Target, a DUF45 domain-containing protein from Sphingobacterium: MYLEIEGKNYVIHLKTDIDTIYMRKVENDIVHLNVPALFPQENLIHYIQKELPKVIRKKSKKLVFEVYELNIFGRNYPIKLEVDETSYLKNNILYTHPKFLSTKSSIEKLKDSLLLNFLNDSMSMLEEELNIILPEINLKNLKTKYSSICHNKQHITYAKALKEKSKDFITYVVILTVGKFLRYSEDQIYFLLNKHVSDWRHCERIYKYEQQ

Starting minibinder, 94 residues: MVDFEELSEETRERLGEILEDFLSPYGVSNVTIEENVAVMEYDDEEYEVPASGNALRFEIDDKVFFVALISPDEVVIWVFDEDGDELFEERRRL

This is the structural model for those sequences.
């Protein structure tokens, strides 16, 4: 007997030699239940909706483990845990307190923080090299761009999506954005790119493709 | 901080005793520390929890456990709930 309940599929196996309902198996997203032949069918839907989830949760008590790396900037970084409530990348290792790894939400916030640190470092490098002051930066979910310059030039916004890109690509975007902010010529921008992004032509192809 | 594979056999035995004592209220027993894995029994099954660098990370029932070697003679155990709130932090000497 087949049932669809709340978007889930069940196959009911009636048994004469049992007195309780139990899960036989889950196969191809179909839940197979063994049900006593005398079990009232009018009560079966209620049992599946209300009682079966409790039984499944109770039987799903298993030790779950994993080896953990942080995927950011287009690569995986091994993790070392520290007692100080800080997180940083050093020598291609993420050093972090476990609180920043405790949930998927915490991990995403950690990635955003690491991106913001890299962006601030890149902006500061350009400030020092060019002997200028650049505006404050922030992160947002930008849908069509990797950066945006505020109309009054008081701040620069970078896209959170940059955390999925290589450090070279992020540096390429920073140089383009700063060049636009300073109203640099193409030659001035290419000079900075040649100096700081060894394969900037590759980054440019990706950038132009994604901006279509 | 110290990676798990750097521990002496004596220190691994001590760490196993500490972890078994700490984890027994959560239903874990027979904890053995090898060079790069913790072997433990839960719900009548044996599990191997690989070490990554200085730490172990695993889940029991909706709680997340971290075990970290902070120094050659100190281990810290953290427990977090499913919402990411810290439930427990314990420091032990090896």

The site on the target comprised a loop bearing Leu63, Phe65 and Tyr68, a strand from Pro78 to Leu81, and a helical patch around Pro98 and Ser102. All structures and binding effects here were computed from modelled interfaces, and none was measured.

Step 1 introduced F66L/E82K/D83S/R91L. Binder Phe66 had rested against target Leu81, Pro98 and Leu101, while the other three residues only grazed the target. The predicted outcome was a decline, and the starting design remained the running best. Leu66 kept target Leu81 and Pro98 but lost Leu101. The smaller side chain may have underfilled this hydrophobic patch, though its effect was not isolated.

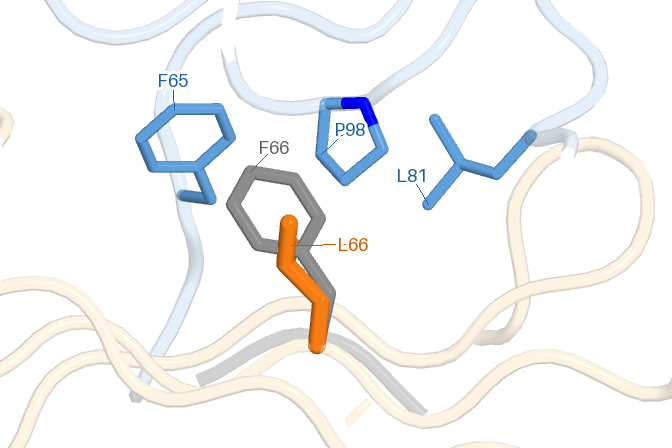
F66L near target Phe65, Leu81 and Pro98, with the old binder overlaid on the new pose (old side chain gray, new one orange, target residues blue). Throughout, dashed lines are the polar contacts of just the one model drawn; the discussion ignores those that don't recur across predictions.

Step 2 tried R57A/F58M/V64P/F80Y. Binder Arg57 had formed a salt bridge with target Glu66, and Phe80 had lain against target Pro98, Lys99 and Ser102; binder Phe58 and Val64 made only glancing contact. Swapped into the running best, the set boosted predicted binding and was carried forward. Tyr80 kept the ring's contacts and added a hydrogen bond to the backbone of target Lys99. The pose shifted: the salt bridge disappeared, and binder Glu59 paired backbones with target Leu63 and met Phe65, which binder Tyr47, Val49 and Pro50 released. The added hydroxyl or the new seating may have helped, but no single substitution could be credited.

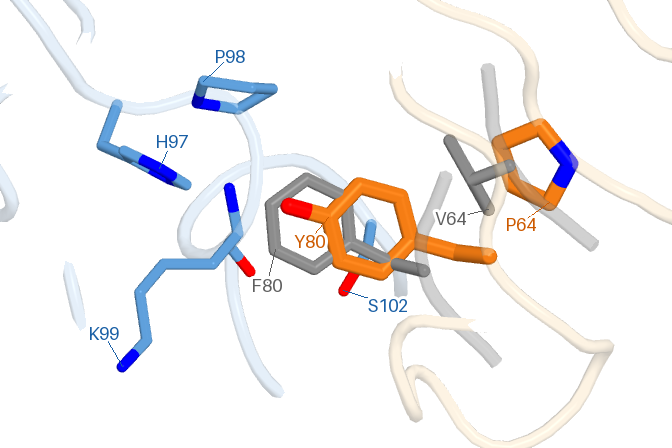
F80Y and V64P beside target His97, Pro98, Lys99 and Ser102.

Step 3 made S52R in a binder loop, where serine had touched target Tyr68. On its own, it appeared to disfavor modelled binding strongly and was dropped. No reliable pose emerged, so it was only an inference that the long, charged arginine did not fit there.

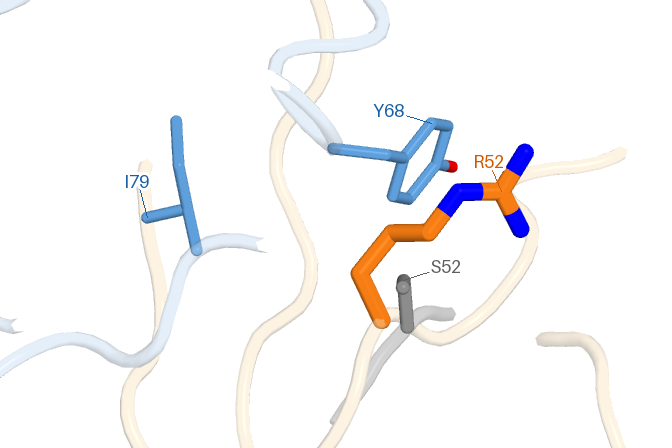
S52R overlaid on the earlier pose, near target Tyr68 and Ile79.

Step 4 combined D43L/S52T/D61Y/F66M. Binder Phe66 had contacted target Phe65, Leu81, Pro98, Leu101 and Ser102, and Ser52 had met target Tyr68; the aspartates made little or no contact. The variant was predicted to bind less tightly than the running best and was set aside. In a shifted pose, Thr52 still met target Tyr68, but Met66 lost target Leu81 and Ser102. A flexible chain perhaps covered the patch less well than a ring, although the other substitutions could have contributed.

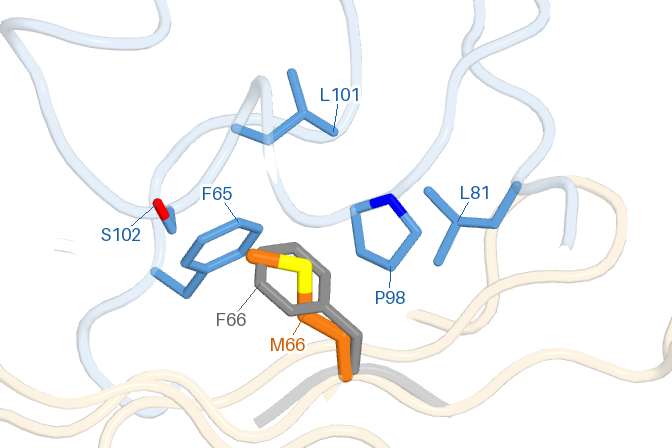
F66M among target Phe65, Leu81, Pro98, Leu101 and Ser102, with the old binder overlaid on the new pose.

Step 5 entered V49N/E59F/F66L/R91M. Binder Glu59 had bonded to the backbone of target Leu63 and leaned on Phe65, Phe66 had filled its hydrophobic patch, and binder Val49 and Arg91 were peripheral. The computed result was a large regression from the running best, which stood. The complex could not be placed with confidence. Disturbing the backbone pairing while shrinking residue 66 was one possible cause.

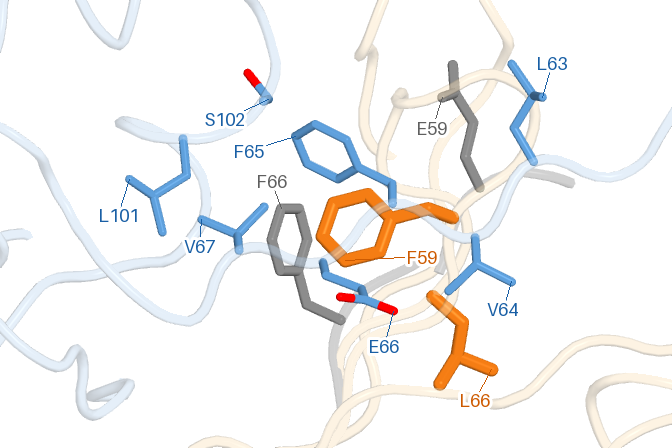
F66L and E59F overlaid on the earlier pose, near target Leu63 through Val67, Leu101 and Ser102.

Step 6 made M1Y at the binder's N-terminus, where methionine had lain across target Lys80, Glu82 and Tyr95. With it in the sequence, expected affinity was lower, so methionine stayed. Tyr1 hydrogen-bonded to target Glu82 but lost Lys80, and the backbone bond between binder Glu59 and target Leu63 also went. These losses apparently outweighed the new bond.

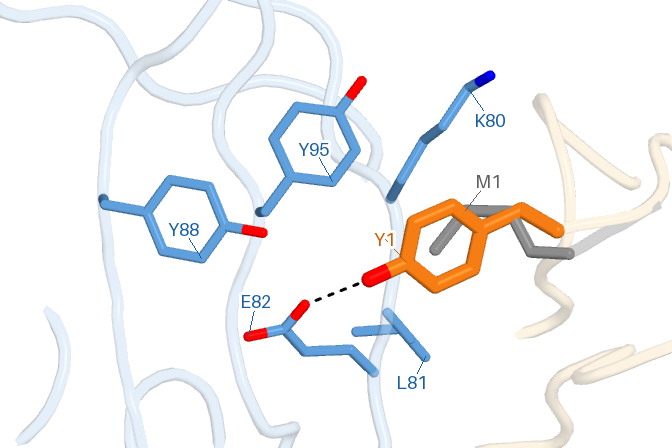
M1Y near target Lys80, Glu82 and Tyr95, with the old binder overlaid on the new pose.

Step 7 introduced A55M on the binder's third strand, where alanine had reached only target Leu81. The predicted outcome was an improvement, and the variant became the running best. Met55 kept that contact and extended to target Tyr68 and Ile79, probably filling hydrophobic space that a methyl group had left open.

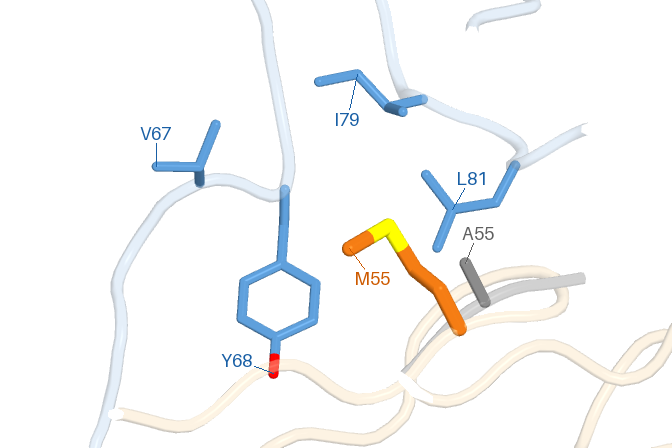
A55M beside target Val67, Tyr68, Ile79 and Leu81.

Step 8 tried M55P, replacing the methionine that spanned target Tyr68, Ile79 and Leu81. Swapped in, it sharply impaired predicted binding and was discarded. Pro55 held only target Leu81, and binder Met1, Pro50 and Asn54 each lost an interaction. Proline is short and lacks a backbone NH, so it may have both emptied the space and distorted the strand.

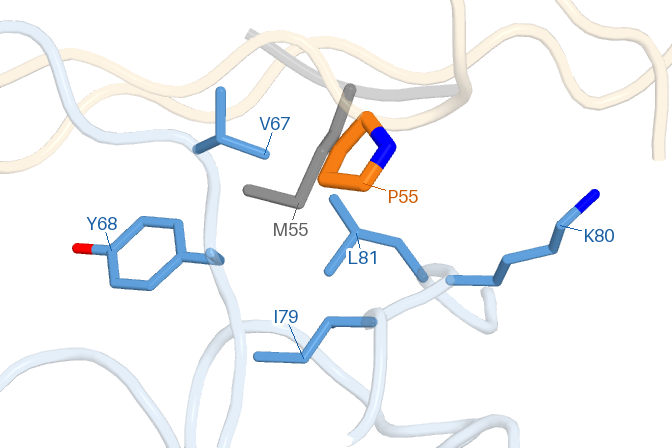
M55P beside target Val67, Tyr68, Ile79, Lys80 and Leu81.

Step 9 made D61S at a binder loop residue with no persistent target contact. Taken alone, it appeared to disfavor modelled binding heavily, and aspartate was retained. No dependable pose was found, and the contacts did not explain the loss.

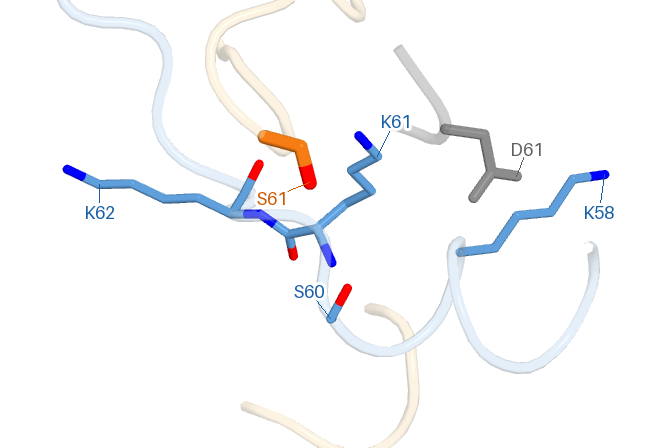
D61S overlaid on the earlier pose, near target Lys58, Ser60, Lys61 and Lys62.

Step 10 tested E48D on the binder's second strand, where glutamate had just brushed target Val64. The variant was predicted to bind about as tightly as the running best and was not adopted. Asp48 brushed the same residue, consistent with a conservative change at the rim.

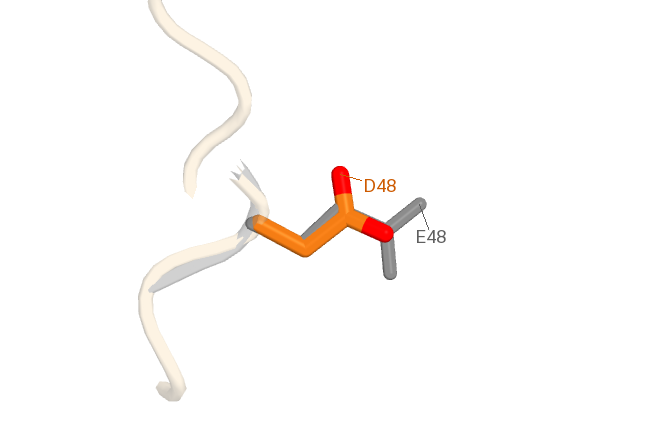
E48D with the old binder overlaid on the new pose and no target residue near enough to draw.

Step 11 entered M1Q/Y42V/Y47H/A57E. Binder Met1 had covered target Lys80, Glu82 and Tyr95, both binder tyrosines had pressed on target Leu63, and Ala57 had met target Phe65 and made a backbone hydrogen bond to Tyr68. The computed result was a large regression, and none was kept. Gln1 only skimmed its partners and Val42 moved from target Leu63 to Lys61, while His47 stayed on Leu63. Glu57 bonded to the backbone of target Glu66 and rested on Tyr68 but lost Phe65. Weaker hydrophobic packing at several places was a plausible cause.

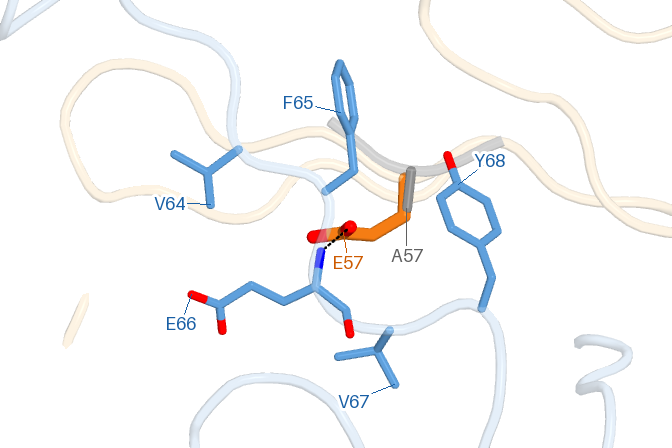
A57E beside target Val64, Phe65, Glu66, Val67 and Tyr68.

Step 12 made M55W, where methionine had contacted target Tyr68, Ile79 and Leu81. With tryptophan in place, expected affinity was essentially unchanged, and Met55 stayed. Trp55 kept those partners and added target Phe65 and a hydrogen bond to the Ile79 backbone. The extra contacts brought no clear gain, perhaps because methionine already filled the useful space.

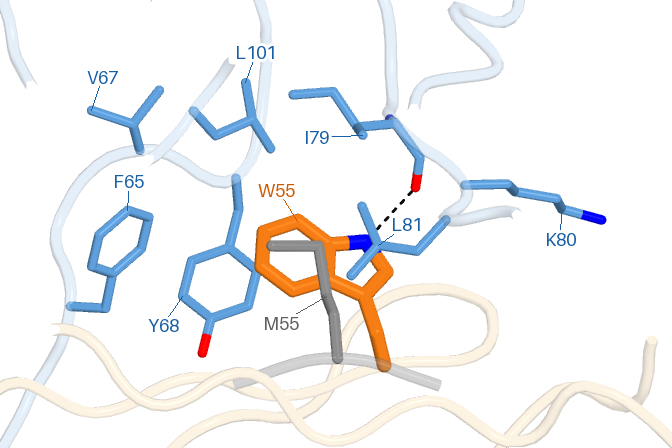
M55W among target Phe65, Tyr68, Ile79 and Leu81.

Step 13 introduced P50F. Binder Pro50 had nestled against target Tyr68 and hydrogen-bonded to it through the backbone. The predicted outcome was a steep decline, so proline remained. No trustworthy pose resulted; the larger ring may have crowded target Tyr68, or the backbone may have needed proline's rigidity.

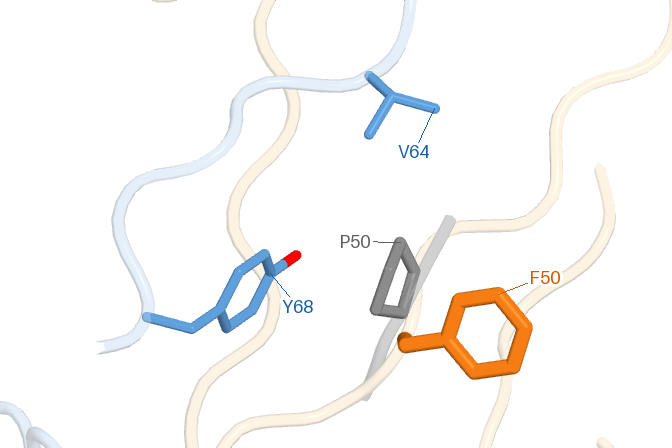
P50F overlaid on the earlier pose, near target Val64 and Tyr68.

Step 14 tried D61N, at the binder aspartate that lacked a lasting target contact. Swapped in, it did not appreciably alter predicted binding and was not carried forward. Asn61 likewise stayed clear of the target. Since asparagine was tolerated and serine was not, shape may have mattered more than charge, possibly in supporting the loop.

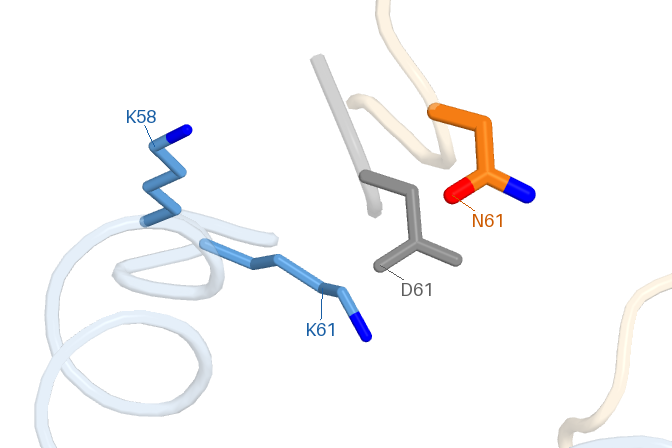
D61N near target Lys58 and Lys61.

Step 15 made G53T at a binder loop glycine with no stable target contact. On its own, it appeared to favor modelled binding and was kept. Thr53 hydrogen-bonded to the backbone of target Ile79 and leaned on Lys80, while binder Pro50 gained contact with target Val64. The small polar side chain probably fastened the loop to the target strand.

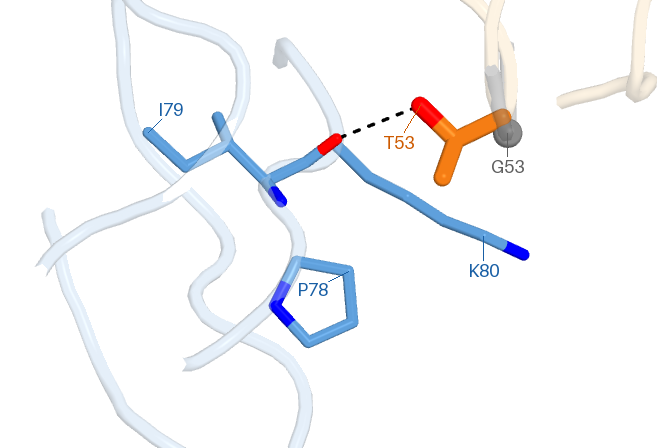
G53T beside target Pro78, Ile79 and Lys80.

The best design overall carried G53T/A55M/R57A/F58M/V64P/F80Y and was predicted to bind far better than the start, with a confidently modelled interface: MVDFEELSEETRERLGEILEDFLSPYGVSNVTIEENVAVMEYDDEEYEVPASTNMLAMEIDDKPFFVALISPDEVVIWVYDEDGDELFEERRRL

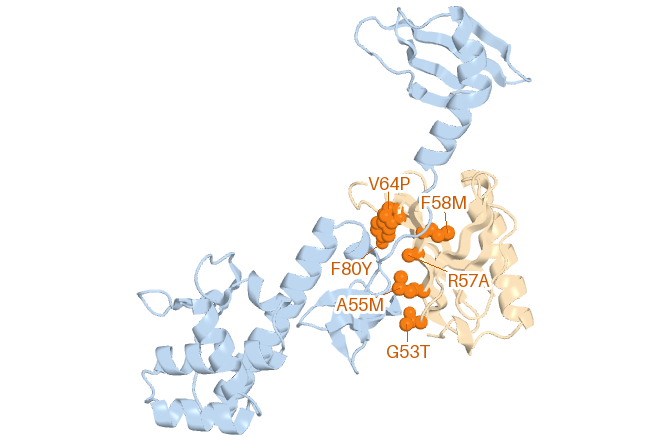
The final complex, with the target pale blue, the binder pale orange and side chains that differ from the start as orange spheres.

The predictions favored a binder with a hydrophobic sheet face and hydrogen bonds to the target's backbone. The clearest gains came from a long nonpolar side chain at binder position 55, against target Tyr68, Ile79 and Leu81, and from threonine at 53, bonding to target Ile79. Methionine was preferred to tyrosine at binder position 1, and Pro50 and a small residue at 52 suited target Tyr68. With support only from combined substitutions, the predictions also favored binder Phe66 and Tyr80 around target Pro98, binder Tyr42 and Tyr47 on target Leu63, a small residue at 57, and the backbone pairing of Glu59. They disfavored proline at 55, phenylalanine at 50, arginine at 52, and serine at 61, where aspartate or asparagine served even without steady target contact.